Engineer: The target is a transcription regulator AsnC/Lrp ligand binding domain-containing protein from candidate division MSBL1, and the binder is a 64-residue minibinder. Here are the two chains.

Target sequence: MVIFAGALFLINTRSNATKDVFDSIGNQKGIQKTEMLTGPHDIMALAKTKDMREIKHKLIREIRSIKGVKKTITCLFIEYGSCEATTPPNWMKC

Starting binder sequence: NNSSIEYMHISATVEDDEALPDASADDMEKIMKKLKEGKIDEALEIVEEMKEKYGSENVSVEIQ

The predicted pose of the binder on its target:
Amino acid sequence: MVIFAGALFLINTRSNATKDVFDSIGNQKGIQKTEMLTGPHDIMALAKTKDMREIKHKLIREIRSIKGVKKTITCLFIEYGSCEATTPPNWMKC
Amino acid sequence: NNSSIEYMHISATVEDDEALPDASADDMEKIMKKLKEGKIDEALEIVEEMKEKYGSENVSVEIQ
């Protein structure tokens, strides 16, 4: 069995700060993907880790403290599953 | 005993509250430790506690 843990962040920024915030998040260690959005949120960021403490102690606080961040929503997740490949999804790497 | 589980996904969504996100990360870390030890029932007990703390609409578990 393998375990993946991570967070999905949905971020709202001040006007004219979105690109600077996007770049700052993309440079954070632990961020796998960032995207600018066209909806109720301005930026999506995905972090994956094998140690939830990295998210807890550093990443959540670092994102909130970036100049231009107004609001964050954090979805923490754990995926637990078998590496055995009868028909695994591609995201479930061994 | 849940030895037939092939896949489990656990998630918790919290809004921008500095105290609340830290607490949910602590709970998720405890769940990870129980899963690493093969203690599935204990991990699911922690999930139920999270539902009480954060609201059942904000905590999800899917099992296959």
């Amino acid at each position: 069995m393998v375990i993946f843990a991570g967070a999905l962040f949905l971020i709202n920024t001040r006007s004219n700060a979105t690109k600077d915030v996007f770049d700052s998040i993309g440079n954070q260690k632990g961020i796998q993907k960032t995207e600018m959005l066209t909806g109720p949120h301005d930026i999506m960021a995905l972090a994956k880790t094998k140690d939830m403490r990295e998210i807890k102690h550093k990443l959540i606080r670092e994102i909130r403290s970036i100049k231009g961040v107004k609001k964050t929503i954090t979805c923490l997740f754990i995926e637990y599953g078998s590496c055995e490949a009868t028909t695994p999804p591609n995201w479930m790497k061994c | 005993n849940n030895s037939s589980i092939e896949y489990m996904h656990i998630s918790a969504t919290v809004e921008d509250d500095e105290a609340l996100p830290d607490a949910s990360a602590d709970d998720m870390e405890k769940i990870m430790k129980k899963l690493k030890e093969g203690k599935i029932d204990e991990a699911l007990e922690i999930v139920e506690e999270m539902k009480e703390k954060y609201g059942s609409e904000n905590v999800s578990v899917e099992i296959q």

How does the starting design sit?

Analyst: The binder's first strand, E6 to V14, runs antiparallel along the target strand from T74 to S82, pairing backbone to backbone. Just after it, D16 pairs with target T72 and forms a salt bridge with target R64. The binder's first helix lies alongside: M28, I31, M32 and L35 meet a greasy patch including target A5, L76, F77, I78 and Y80, while D26 pairs its charge with target K56. Both the structures and the verdicts here are computed estimates; no binding has been measured.

Engineer: The starting design is the first parent sequence, then. Trial 1 is I10V. I10 sits mid-strand, backbone-paired with target I78. What happens?

Analyst: The edit is neither favored nor disfavored by the calculation, so the parent sequence stays. V10 keeps the pairing with I78. Valine is only slightly smaller and just as greasy, which probably explains the tie.

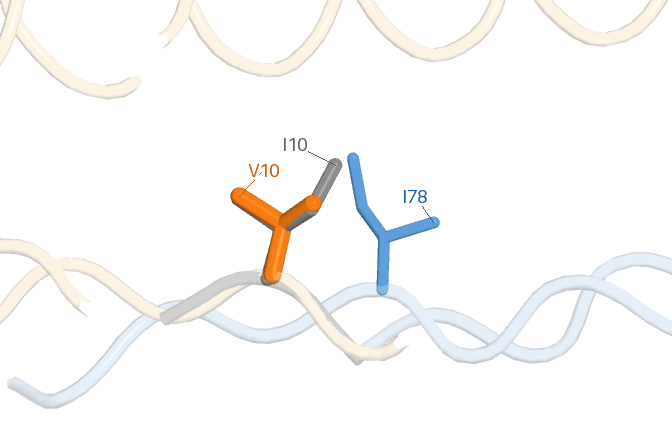
Close-up of I10V beside target I78, with the old side chain in gray, the new one in orange and the target in blue. Dashes in these pictures mark polar contacts in a single prediction; only those that persist from model to model count as bonds in the text.

Engineer: Trial 2 is E6Q, at the start of the strand, where E6 pairs through its backbone with target S82. Does losing the charge matter?

Analyst: Apparently not: the calculation rates the two about equal, and E6 stays. Q6 has only light contact around S82 and A85, without the backbone pairing. This end of the strand seems to contribute little.

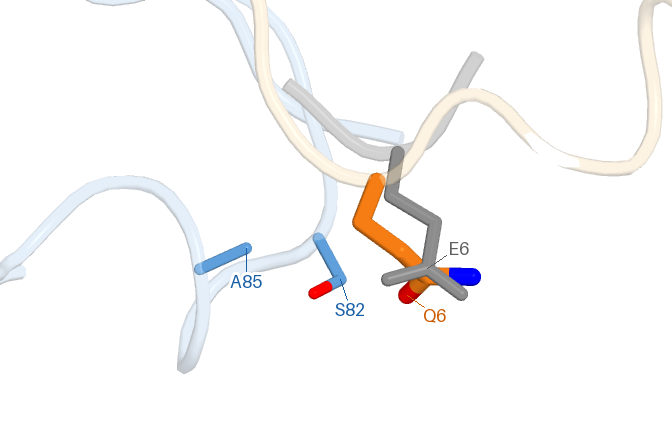
Close-up of E6Q near target S82 and A85.

Engineer: Trial 3 joins two edits, D16V and E29D. D16 has its salt bridge with target R64 and its backbone pairing with T72. E29, on the helix, hydrogen-bonds to the backbone of target M52 but lies near the like-charged D51.

Analyst: Again there is no real change by the calculation, and the parent sequence holds. V16 keeps the T72 pairing and rests against R64, K71 and T72, while D29 loses the bond to M52 and stays near D51. The contacts V16 keeps may offset the lost charge pair, though the edits aren't separated.

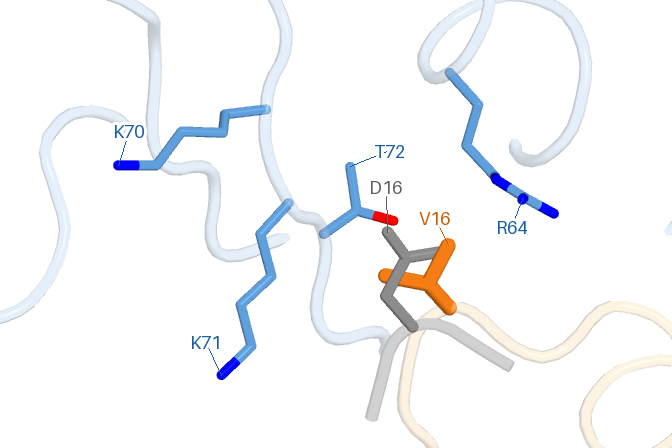
Close-up of D16V near target R64, K70, K71 and T72.

Engineer: Trial 4 returns to position 10 with I10M. Isoleucine is backbone-paired with target I78; methionine is also greasy, but longer and more flexible.

Analyst: This one is strongly disfavored by the calculation, so I10 remains. The model can't settle on a reliable placement, so there are no new contacts to read. Since valine is tolerated here, shape rather than greasiness may be the issue.

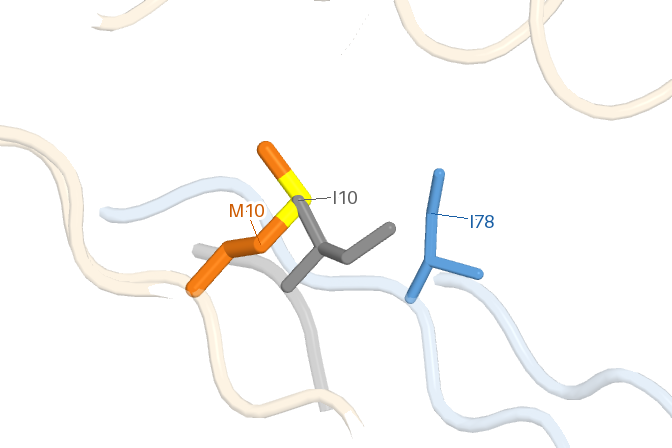
Close-up of I10M laid onto the earlier design's pose, near target I78.

Engineer: Trial 5 is M8N with A25I. M8 is backbone-paired with target Y80 and touches its side chain; A25, on the helix, rests on K56.

Analyst: The pair is strongly disfavored, and neither edit is kept. Yet N8 still pairs with and touches Y80, and I25 reaches M52 as well as K56. The contacts don't explain the drop; one possibility is that polar asparagine suits the tyrosine ring less well than methionine.

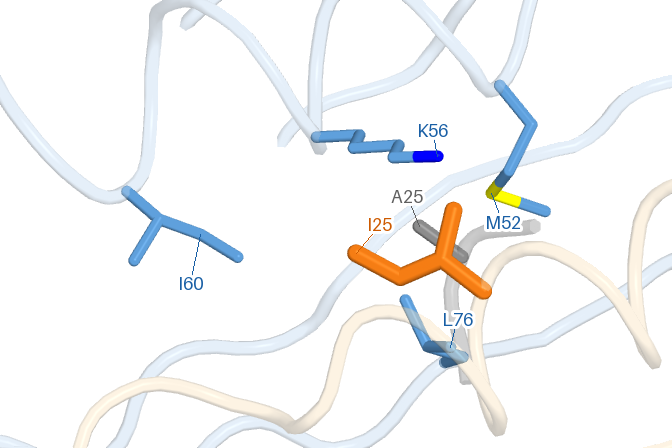
Close-up of A25I near target M52, K56, I60 and L76.

Engineer: Trial 6 is D17P with L35W. D17, in the loop, hydrogen-bonds through its backbone to target R64, and L35, on the helix, lies against Y80.

Analyst: The calculation turns heavily against this pair, and the parent sequence is unchanged. No dependable placement emerges. Proline stiffens the loop and tryptophan is far bulkier than leucine; either could be responsible.

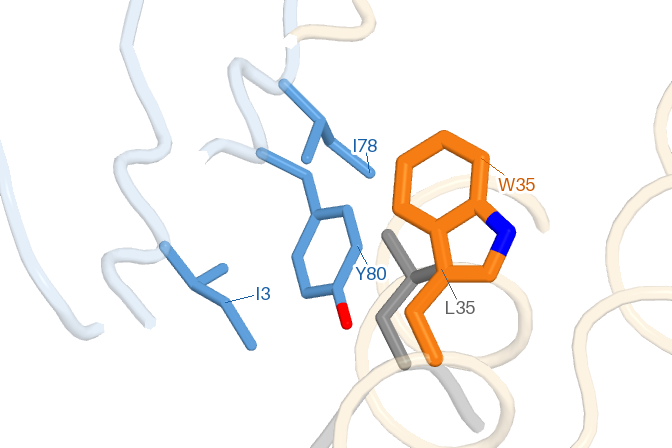
Close-up of L35W near target I3, I78 and Y80.

Engineer: Trial 7 is V14P with I63F. V14 is backbone-paired with target T74, while I63, on the second strand, has no steady target contact.

Analyst: A large loss: the calculation strongly disfavors it, and V14 and I63 stay. The binder's position becomes unreliable. Proline lacks the backbone N–H that strand pairing uses, so it is the likelier culprit, though I63F isn't tested alone.

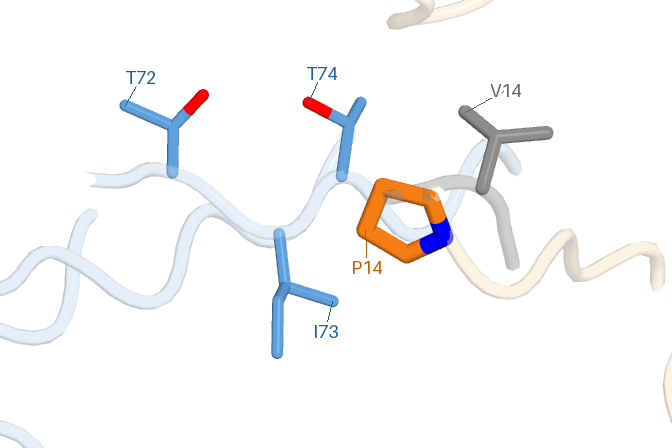
Close-up of V14P laid onto the earlier design's pose, near target T72, I73 and T74.

Engineer: Trial 8 is M8D with S11H. M8 has its pairing and side-chain contact with target Y80; S11 only grazes C75, L76 and F77.

Analyst: Strongly disfavored by the calculation, so the parent sequence is still the starting design. Here too no trustworthy pose results. A charged aspartate is a poor match for the greasy contact methionine makes with Y80, but the bulkier H11 may share the blame.

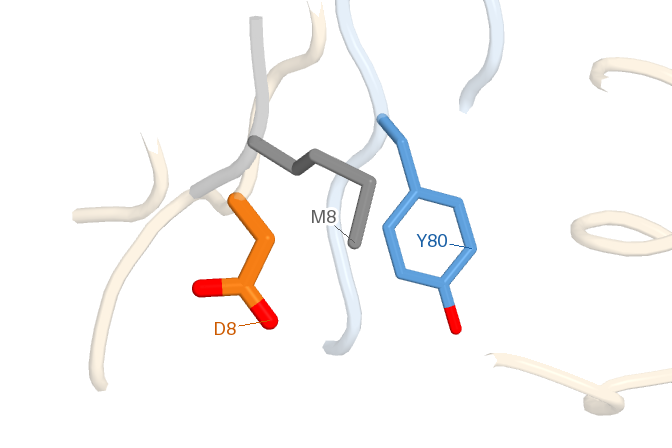
Close-up of M8D near target Y80.

Engineer: Trial 9 is P21L, a single edit early in the helix. P21 has only slight contact with target I60 and R64.

Analyst: This edit is favored by the calculation, and L21 joins the parent sequence. The leucine lies against K56, I60 and T74. Its larger greasy side chain probably fills space that proline leaves open.

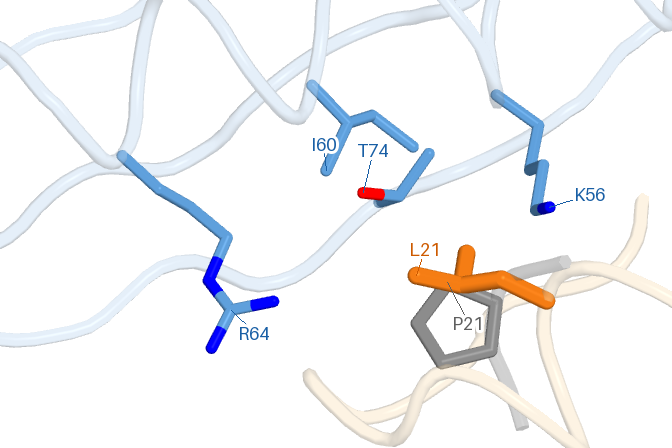
Close-up of P21L near target K56, I60, R64 and T74.

Engineer: From that new parent sequence, trial 10 is S11T with A12V. S11 lightly touches target residues from C75 to F77 plus K93 and C94, and A12 is backbone-paired with L76.

Analyst: The pair is favored, and both edits are carried forward. T11 now rests on C75 and F77, and V12 keeps its pairing while adding side-chain contact with L76, which L21 also reaches. D16 loses its salt bridge with R64 in this model. The added greasy contact likely helps, but the credit can't be split.

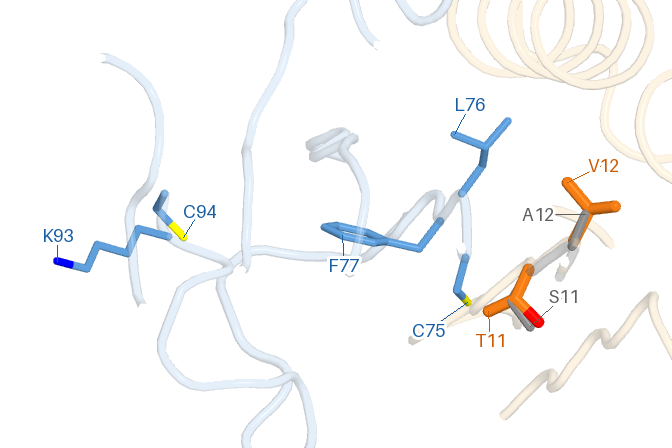
Close-up of S11T and A12V near target C75, L76, F77, K93 and C94.

Engineer: Trial 11 is Y7F with I10V. Y7 hydrogen-bonds to target E79 and lies against it; I10 still pairs with I78.

Analyst: The calculation sees no meaningful difference, so Y7 and I10 stay. F7 gives up E79 and touches T86 instead, while V10 keeps its pairing. D16 regains its salt bridge with R64, and L21 loses L76. The tyrosine's hydrogen bond seems dispensable, perhaps because other contacts compensate.

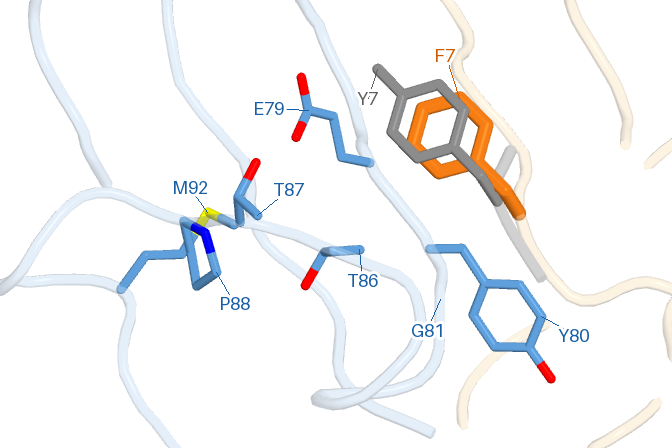
Close-up of Y7F near target E79, Y80, G81, T86, T87, P88 and M92.

Engineer: Trial 12 is E6K, a full charge reversal where E6 pairs through its backbone with target S82.

Analyst: It comes out level with the parent sequence, which is kept. K6 holds the same backbone pairing, and the D16–R64 salt bridge reappears. With the contact made by the backbone, the side chain's charge probably matters little.

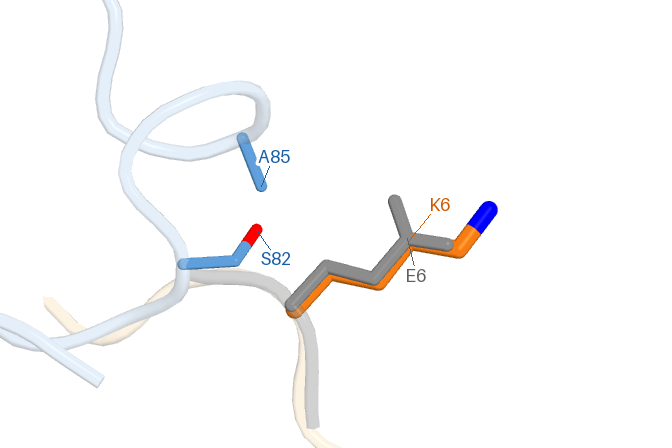
Close-up of E6K near target S82 and A85.

Engineer: Trial 13 is S24L with K36Y, both on the helix. S24 just brushes target L76, and K36 lies against I3.

Analyst: The calculation disfavors the pair, though not drastically, and neither edit is kept. L24 gains nothing of note, and Y36 still meets I3. L35 also reaches I3 and D16 regains R64, but V12 loses its side-chain contact with L76. That loss may contribute; the contacts don't settle it.

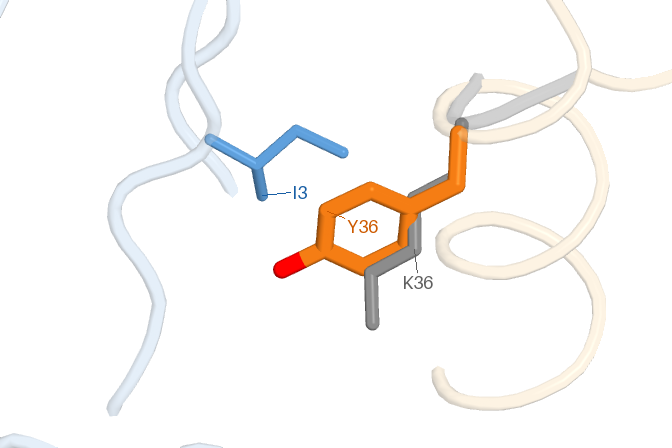
Close-up of K36Y near target I3.

Engineer: Trial 14 is V12R. V12 is backbone-paired with target L76 and covers its side chain. Can a charged residue sit there?

Analyst: It can, by this calculation: the edit is neither favored nor disfavored, and V12 stays. R12 keeps both the pairing and the contact with L76. Arginine's long carbon chain is greasy enough to lie against leucine, a plausible reason for the tie.

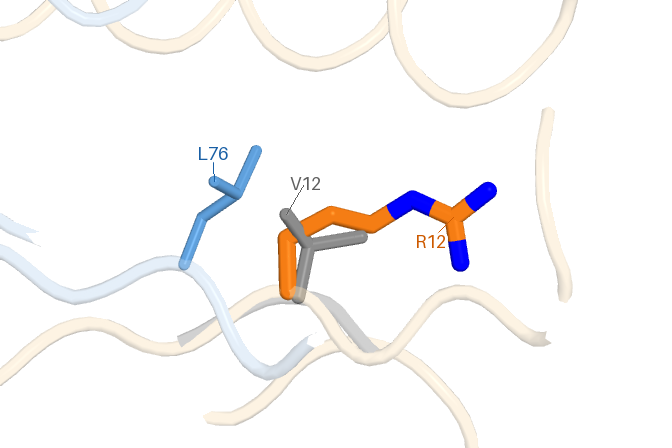
Close-up of V12R near target L76.

Engineer: Trial 15 is T13H with E15W. T13 lightly touches target I73, T74 and C75, and E15, where the strand gives way to the loop, rests on I73.

Analyst: Strongly disfavored, so T13 and E15 remain. W15 still meets I73 and H13 still grazes T74 and C75. V14 gains L76 and D16 gains R64, but Y7 lets go of E79 and D16 loses a side-chain hydrogen bond to T72. Two bulky rings may disturb this edge, though which one matters is unresolved.

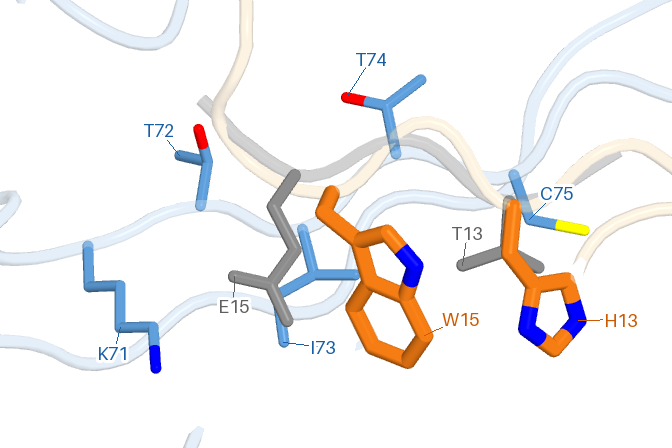
Close-up of T13H and E15W near target K71, T72, I73, T74 and C75.

Engineer: Trial 16 is V14N with Q64I. V14 has its backbone pairing with target T74; Q64, at the binder's far end, has no steady contact.

Analyst: The calculation disfavors this pair, and the parent sequence stands. N14 keeps the pairing, I64 still touches nothing steadily, and D16 and A25 even gain contacts with R64 and K56. The contacts therefore don't account for the loss; polar asparagine may simply suit the strand less well than valine.

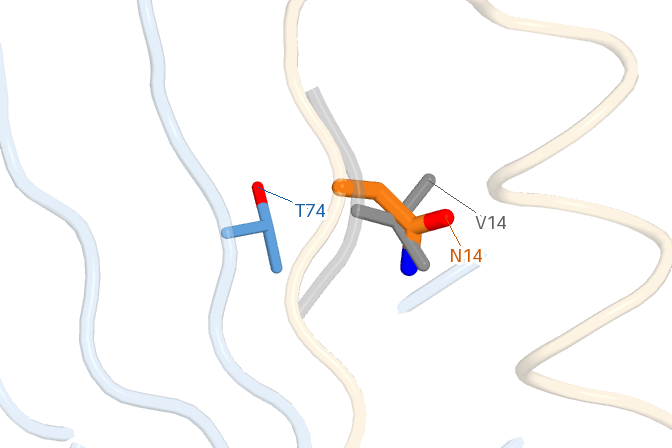
Close-up of V14N near target T74.

Engineer: Trial 17 is D22N with L35I. D22, on the helix, touches target K56 and forms a salt bridge with it; L35 rests on Y80.

Analyst: No clear preference either way, so D22 and L35 stay. N22 still touches K56 without the salt bridge, and I35 reaches I3 as well as Y80. D16 regains R64, while E6 loses its pairing with S82 and I40 its contact with Y80. Gains and losses seem to balance.

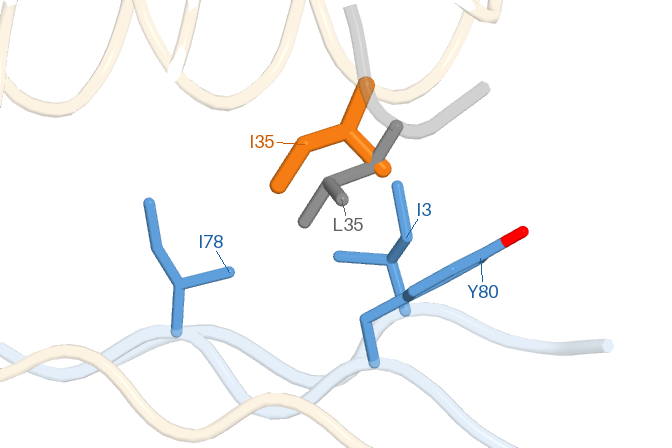
Close-up of L35I near target I3, I78 and Y80.

Engineer: Trial 18 is E15D with D22L. E15 rests on target I73, and D22 has its contact and salt bridge with K56.

Analyst: The pair is favored by the calculation, and both edits enter the parent sequence. D15 forms a salt bridge with K71, and L22 lies against K56 and I60. D16 regains R64, A25 touches K56 and E29 touches R53, although E29 loses its bond to M52's backbone. A new charge pair and more greasy cover are likely reasons, but their shares are unknown.

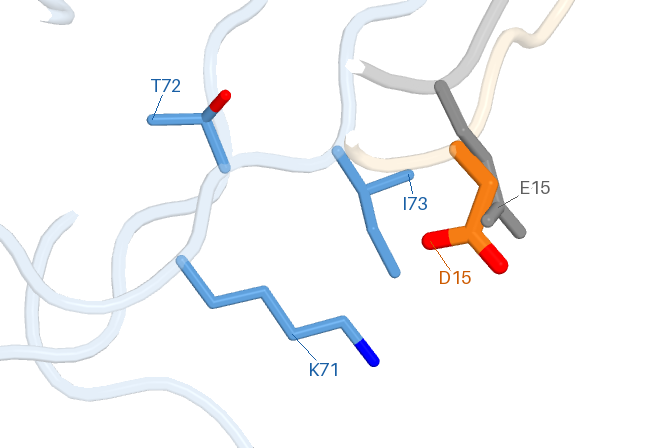
Close-up of E15D near target K71, T72 and I73.

Engineer: So which design is the overall best, and what sets it apart?

Analyst: The one from trial 18, carrying S11T, A12V, E15D, P21L and D22L. The calculation favors it by a large margin over the starting design.

Final binder sequence: NNSSIEYMHITVTVDDDEALLLASADDMEKIMKKLKEGKIDEALEIVEEMKEKYGSENVSVEIQ

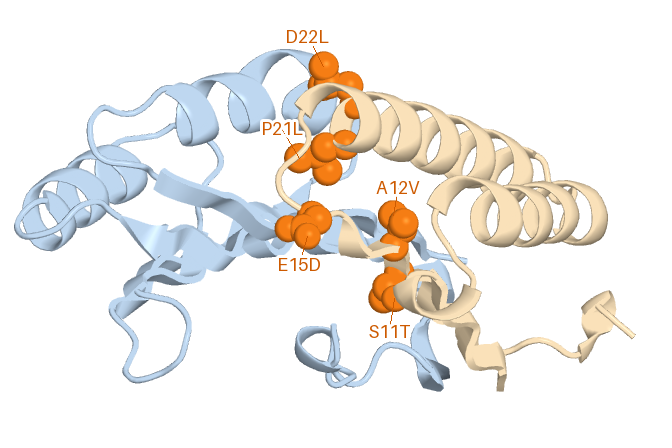
The whole final complex, with the target in pale blue, the binder in pale orange and the side chains that differ from the start as orange spheres.

Engineer: What does this target want from a binder?

Analyst: First, an edge strand that pairs cleanly with the target's T74–S82 strand. The predictions favor isoleucine or valine at binder position 10, not methionine. They favor valine at 14, where proline and asparagine both fare worse, and methionine at 8, where asparagine and aspartate do badly; at 8 and 14, though, every replacement came with a second edit. Position 12 accepts valine or arginine, and position 6 tolerates changes in charge.

Second, greasy cover from the helix. Leucine at 21, facing I60 and T74, is the clearest lesson because it was tested alone. Leucine at 22 also looks useful, but it arrived with E15D. Position 35 takes leucine or isoleucine; tryptophan there is suspect, though it was tried only alongside a loop proline.

Third, acidic residues facing the target's basic ones. In the final model, D15 meets K71, D16 and E18 meet R64, D26 meets K56, and E29 meets R53 and K56. Not every such pair is essential: D16V and D22N, each tested with a partner, cost nothing clear.

What the predictions advise against is proline in the pairing strand, polar or charged residues against Y80 at position 8, and, more tentatively, bulky rings at 13 and 15.